A protein surface that combines exposed backbone, aliphatic side chains and charges of both signs poses a mixed chemical problem: a binder must cover the nonpolar atoms while compensating the polar groups for the water they lose. The target here, the KH type-2 domain of small ribosomal subunit protein uS3 from Anaplasma marginale, presents such a site across its helices, strands and loops. The binder is a nanobody (VHH).

Target sequence: LRSFVKKTFHHAAVSRVVIARKVDAVIINIHSARPGVIIGKKGTDIDRVKQKIAQMVNHDVELHIVEVK

Starting nanobody: QVQLVESGGGLVQAGGSLKVSCAASGRIDSDYFMAWFRQAPGKEREFVSGITASGTMLYADSVKGRFTISRDNTKNTVSLQMDSLKPEDTAVYYCAATSNYSGDVDEPSGLDYWGQGTQVTVSS

Here is the predicted structure of the unmutated complex.
């Protein structure tokens, strides 16, 4: 899962991916200096990736982007 | 035309909690990115947190783990729950939004609409 996220966003200056598994959700924290690149136009790129991750883990998924300066 | 109105600011002791809310009205579609910025005296306005229409959350590193953004699309309201508050969090908190974001949503120039701001003061 971590490698999929890093590959998907390799162009977005991702420094760290942190994954937390809760009872009813998987929380993925993506640390990036370029959070807008991750979101994409109107958020469509990140929504597509969120749906794919949800299928991979068979749970609800929360994506959190952490801006790194 | 979109109008943003903040509420919930106030005075709180360090270590305490406060929730600020932003109600959006006017022509809002499901594509709005909504965000909180803050400005302390003598400093530039800085990004705090944001949320996409689909629920993807953004946080500045300095507030991650202490602040939680949430969105109620049925009420067009975005809230910021602020826990473990520090005196350094003292600022005017501004709600902002854009439907035409192109990658700079963590910069003030990337947001089209702004609220009037609400004061949050954290005493030591």
């Amino acid at each position: 899962l971590r490698s999929f996220v890093k590959k998907t966003f390799h162009h977005a200056a991702v420094s760290r991916v942190v994954i937390a598994r809760k009872v009813d959700a998987v929380i993925i924290n993506i640390h990036s200096a370029r959070p807008g690149v991750i979101i994409g136009k109107k958020g469509t790129d990140i929504d597509r990736v969120k749906q794919k991750i949800a299928q991979m883990v068979n749970h609800d998924v929360e994506l959190h982007i952490v801006e790194v300066k | 035309q979109v109008q943003l109105v903040e509420s919930g600011g106030g005075l709180v002791q360090a270590g305490g909690s406060l929730k600020v809310s932003c109600a959006a009205s006017g022509r809002i579609d499901s594509d709005y990115f909504m965000a909180w910025f803050r400005q302390a005296p003598g400093k530039e306005r800085e990004f705090v947190s944001g949320i996409t229409a689909s629920g993807t959350m953004l946080y500045a590193d300095s507030v991650k783990g202490r602040f939680t953004i949430s969105r109620d699309n049925t009420k067009n309201t975005v809230s910021l729950q602020m826990d473990s508050l520090k005196p350094e969090d003292t600022a005017v908190y501004y709600c902002a939004a854009t439907s035409n974001y192109s990658g700079d949503v963590d910069e003030p120039s990337g947001l089209d609409y702004w609220g009037q701001g609400t004061q949050v003061t954290v005493s030591s």

All structures and effects on binding are computed estimates, and none has been tested experimentally. Numbering is sequential along each chain and follows no antibody scheme. Substitutions are always in the binder, and each trial is compared with the parent sequence, the best design so far.

Initially, CDR2 pairs backbone to backbone with target Ile65 and Glu67, while binder Leu58 lies against target Pro35, Ile39 and Ile65. CDR1 and CDR3 both reach Lys42 in a target loop.

Trial 1, p.Asp31Glu + p.Met57His + p.Gly103Asn, leaves predicted binding essentially unchanged. In CDR2, His57 adds a hydrogen bond to target His64, but in CDR1, Glu31 merely touches target Lys42, with which aspartate forms a salt bridge. Binder Asn103 finds no stable partner. Gain and loss may cancel, and the starting design remains the parent sequence.

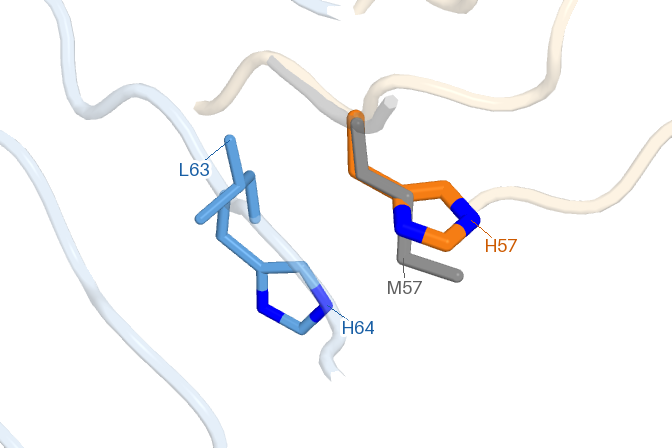
The p.Met57His site beside target Leu63 and His64, with the old side chain gray, the new one orange and target residues blue. These views use one predicted model apiece and draw its polar contacts as dashes; the text goes by what most predictions agree on, which may be fewer bonds.

Trial 2, p.Met57Ser + p.Ser99Glu + p.Tyr101Glu, underperforms in silico and is discarded. The variant cannot be placed reliably, so its contacts are unknown. In the parent sequence, Met57 covers target His64 and Tyr101 covers target Ile39 and Lys42; a small serine and a charged glutamate plausibly replace these surfaces poorly.

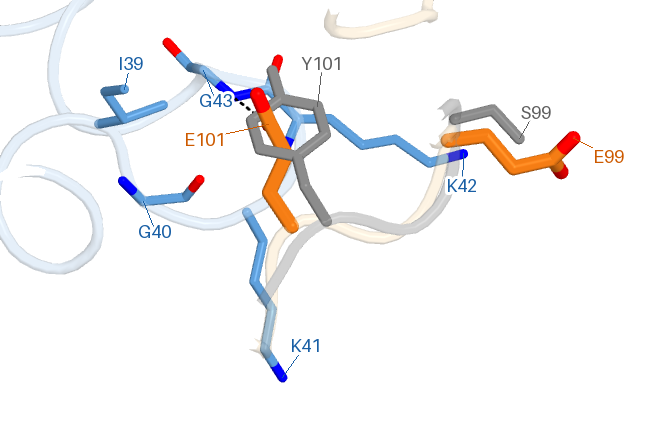
Substitutions p.Tyr101Glu and p.Ser99Glu near target Ile39 through Gly43.

In trial 3, p.Gly55Thr + p.Met57Lys + p.Tyr101Ile gives stronger predicted binding, and all three are carried forward. Binder Lys57 preserves the contact with target His64 and the backbone bond to target Ile65, binder Ile101 still meets target Ile39 and Lys42, and binder Thr55 has no persistent contact. With the partners unchanged, the contacts do not explain the gain.

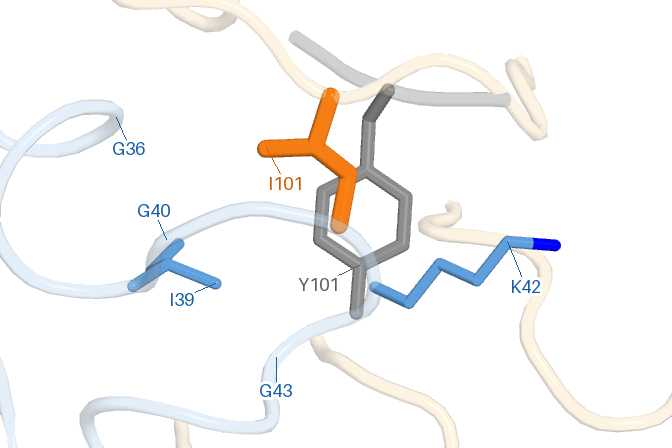
The p.Tyr101Ile site with target Ile39, Gly40 and Lys42.

Trial 4, p.Asp106Ser, makes no appreciable difference in silico and is not retained. Serine replaces a close approach of like charges with a hydrogen bond to target Glu67. However, binder Glu107 now lies near that same carboxylate, so the repulsion may simply be relocated.

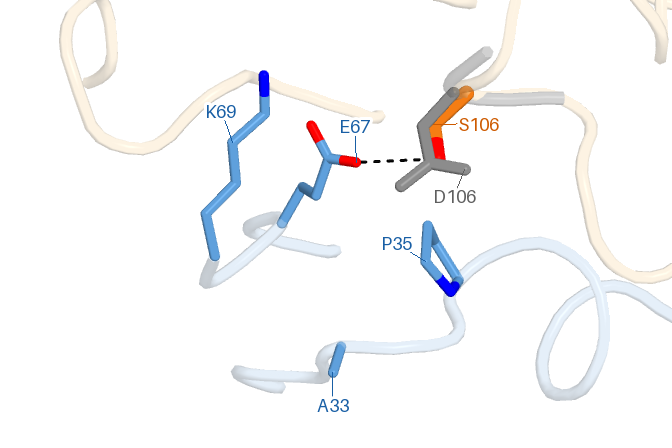
The p.Asp106Ser site with target Pro35 and Glu67.

With p.Thr52Lys, trial 5 outperforms the parent sequence in silico and replaces it. Threonine rests on target Ile39, whereas lysine only grazes target Ile39, Ile46 and Asp47. Binder Thr55 now engages the target, hydrogen bonding to Lys50, touching Glu62 and pairing with the Leu63 backbone. Meanwhile, binder Asp31 and Ser54 lose their links to target Lys42 and Asp47, respectively. The benefit may therefore come from a shift that extends the strand pairing.

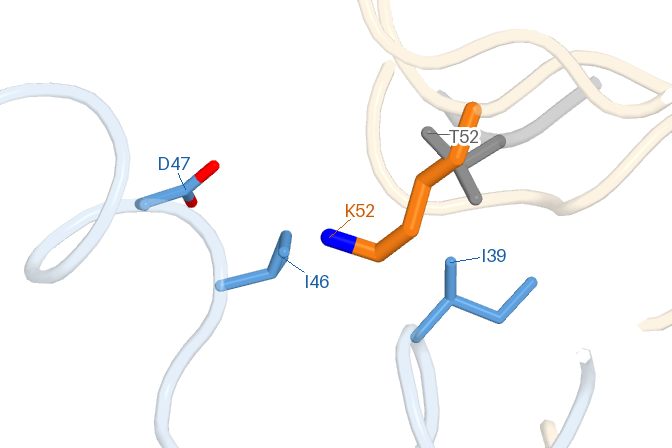
The p.Thr52Lys site with target Ile39, Ile46 and Asp47.

Trial 6 introduces p.Tyr59Arg + p.Ser102Asp + p.Gly103Trp, and predicted binding is much weaker. No dependable complex emerges, and the set is dropped. Binder Tyr59 normally pairs with the backbone of target Ile65 and Glu67, while binder Ser102 and Gly103 skim the target helix at Gly36. Disturbed pairing, or added charge and bulk beside the helix, could be responsible.

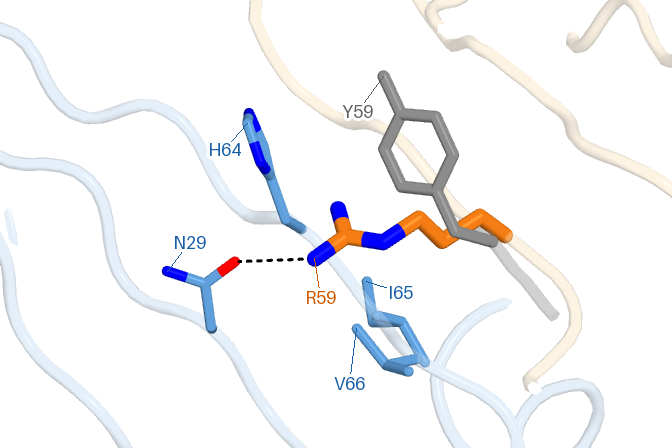
The p.Tyr59Arg site with target Asn29, His64, Ile65 and Val66.

Trial 7, p.Thr56Leu + p.Leu58Phe + p.Gly103Ala, is level in silico with the parent sequence, which stands. Binder Leu56 exchanges a hydrogen bond to target Lys50 for packing against target Ile46 and Leu63, and Phe58 in the binder keeps leucine's three partners. In CDR3, Ala103 makes only glancing contact, while Ile101 trades target Gly40 for target Lys42. These larger nonpolar residues appear tolerated together.

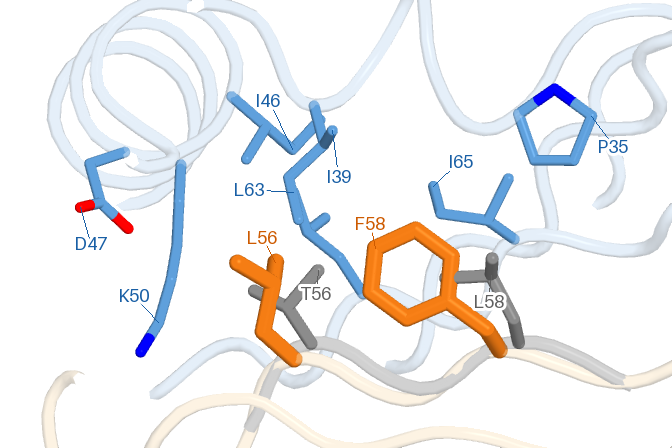
Substitutions p.Thr56Leu and p.Leu58Phe among target Pro35, Ile39, Ile46, Leu63 and Ile65.

For trial 9's predecessor, trial 8, the substitutions are p.Thr56Ser + p.Tyr59His + p.Asp106Gln, and the variant underperforms severely in silico. It has no trustworthy modeled arrangement and is set aside. The changes affect the hydrogen bond donor or acceptor facing target Lys50, the strand-pairing tyrosine and the aspartate beside target Glu67. Losing binder Tyr59 is a suspect shared with trial 6, though it is not isolated.

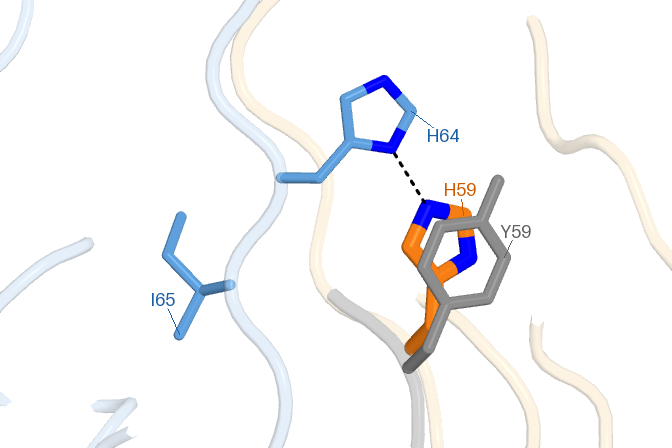
The p.Tyr59His site with target His64 and Ile65.

In trial 9, p.Leu58Val + p.Ile101Asn + p.Gly103Phe weakens predicted binding and is rejected. Binder Val58 reaches the same partners as leucine. Binder Asn101 leaves target Ile39 and forms a backbone bond with target Lys41, while binder Phe103 takes up contact with that isoleucine. The shorter valine and polar asparagine may cover the nonpolar patch less well.

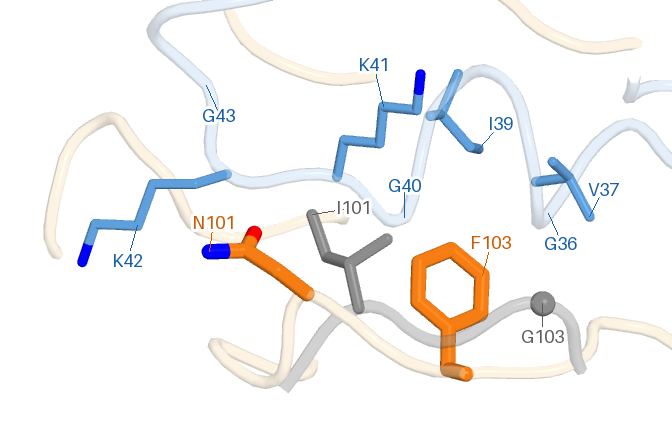
Substitutions p.Ile101Asn and p.Gly103Phe near target Ile39, Gly40 and Lys41.

Trial 10, p.Thr55Ser + p.Tyr59Asn + p.Ile101Val, underperforms by a wide margin in silico and is not kept. Binder Asn59 and Val101 preserve their predecessors' contacts. Binder Ser55 still bonds to target Lys50 but releases target Glu62 and Leu63. The hydrogen bond from binder Thr56 to target Lys50 and the salt bridge from binder Lys57 to target Glu62 also vanish, suggesting that this end of CDR2 loosens.

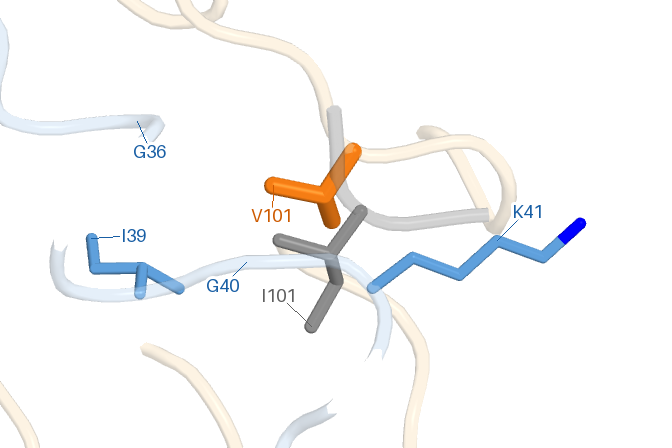
The p.Ile101Val site with target Ile39 and Gly40.

Trial 11 tests p.Leu58His alone, and predicted binding is far weaker, so leucine stays. The variant's contacts cannot be assigned with confidence. Leucine sits against target Pro35, Ile39 and Ile65, whose side chains offer an imidazole no hydrogen bond partner. Since phenylalanine is accommodated in trial 7, polarity is a likelier cause than ring size.

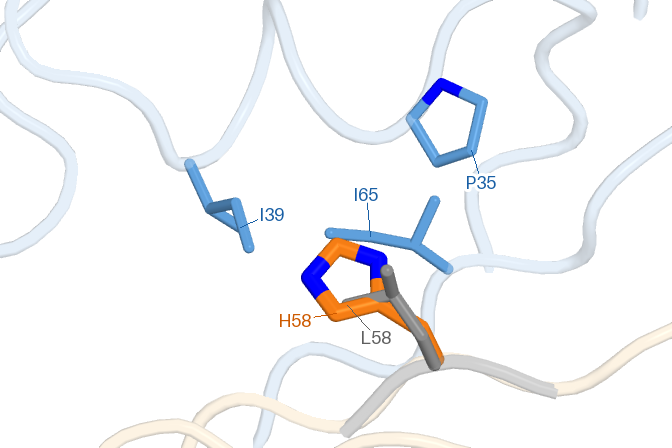
Substitution p.Leu58His, overlaid on the parent pose, with target Pro35, Ile39 and Ile65.

The trial 12 variant, p.Lys52Arg + p.Thr55Leu + p.Leu58Arg, greatly underperforms in silico and is discarded without a reliable pose. Binder Arg58 would bring charge into the nonpolar patch, and binder Leu55 lacks a hydroxyl for target Lys50. Either could be costly, and the effect of binder Arg52 cannot be separated.

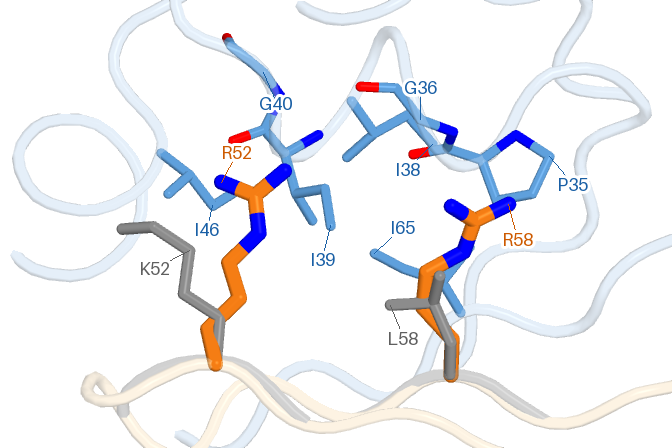
Substitutions p.Lys52Arg and p.Leu58Arg, overlaid on the parent pose, with target Pro35, Ile39, Ile46 and Ile65.

Trial 13, p.Phe33Met + p.Thr55Asn + p.Lys57Arg, yields much weaker predicted binding, leaving the parent sequence in place. There, Phe33 covers target Ile39, while binder Thr55 and Lys57 hold the target strand from Glu62 to Ile65. The new geometry is uncertain, but preserving broad chemical class at these three positions appears insufficient.

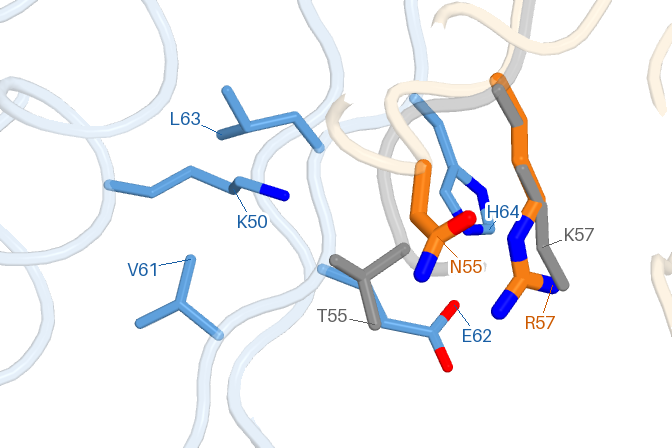
Substitutions p.Lys57Arg and p.Thr55Asn, overlaid on the parent pose, with target Lys50, Glu62, Leu63 and His64.

In trial 14, p.Thr56Ile strengthens predicted binding and is adopted. A hydrogen bond to target Lys50 gives way to packing against target Ile46 and Lys50, while binder Ile101 loses touch with target Gly40. Burying nonpolar surface probably outweighs the lost bond. Leucine here brings no net gain in trial 7, which may reflect its different branching or the accompanying substitutions.

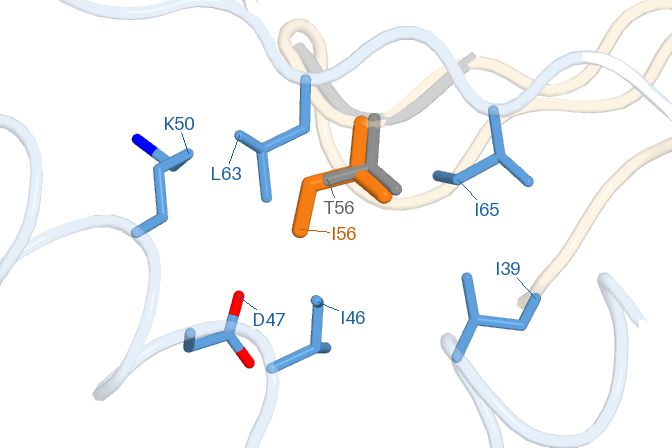
The p.Thr56Ile site with target Ile46, Lys50 and Leu63.

Trial 15, p.Ala53Gly + p.Ser99His + p.Gly103Glu, outperforms in silico and becomes the parent sequence. Binder Glu103 settles against target Gly36 and Val37, which glycine only brushes, although binder Leu58 and Asp106 lose contact with target Pro35. Binder positions 53 and 99 have no steady partners before or after. Better helix coverage is a plausible explanation, but indirect effects on loop shape remain possible.

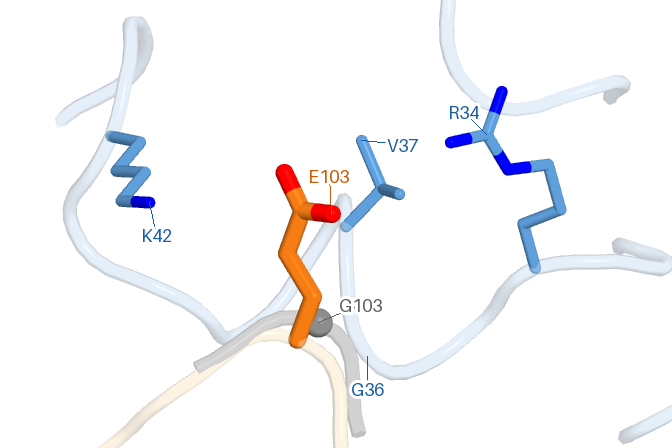
The p.Gly103Glu site with target Arg34, Gly36 and Val37.

With p.Val105Ile in trial 16, predicted binding is about the same, and valine is retained. Isoleucine firms up light contacts with target Gly36 and Ile39, and binder Glu103 gains a salt bridge to target Arg34. The contacts leave the absence of a gain unexplained.

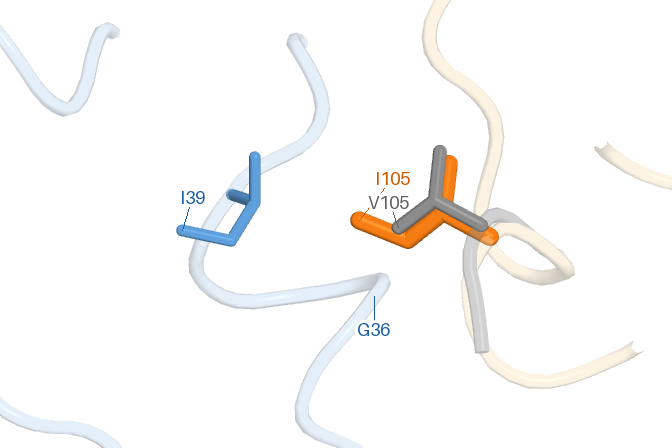
The p.Val105Ile site with target Gly36 and Ile39.

The best design overall is that of trial 15, with far stronger predicted binding than the starting nanobody. It carries p.Thr52Lys + p.Ala53Gly + p.Gly55Thr + p.Thr56Ile + p.Met57Lys + p.Ser99His + p.Tyr101Ile + p.Gly103Glu.

Final nanobody: QVQLVESGGGLVQAGGSLKVSCAASGRIDSDYFMAWFRQAPGKEREFVSGIKGSTIKLYADSVKGRFTISRDNTKNTVSLQMDSLKPEDTAVYYCAATHNISEDVDEPSGLDYWGQGTQVTVSS

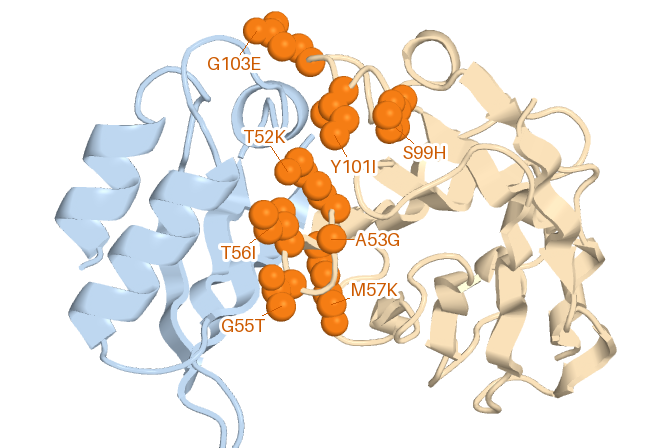
The whole final complex, with the target pale blue, the binder pale orange and side chains that differ from the start as orange spheres.

Against this target, the predictions favor extended backbone pairing, with binder positions 55, 57, 59 and 61 running along target Leu63, Ile65 and Glu67. Complementary polar groups flank it: binder Thr55 hydrogen bonds to target Lys50, and binder Lys52 and Lys57 form salt bridges with target Asp47 and Glu62, respectively. They also favor nonpolar cover, with binder Ile56 on target Ile46 and binder Phe33, Leu58 and Ile101 around target Ile39. The clearest thing to avoid is a polar side chain at binder position 58. Replacing binder Tyr59 or Thr55 also looks unfavorable, although that evidence comes only from combined substitutions, and extra CDR3 contacts do not by themselves ensure stronger predicted binding.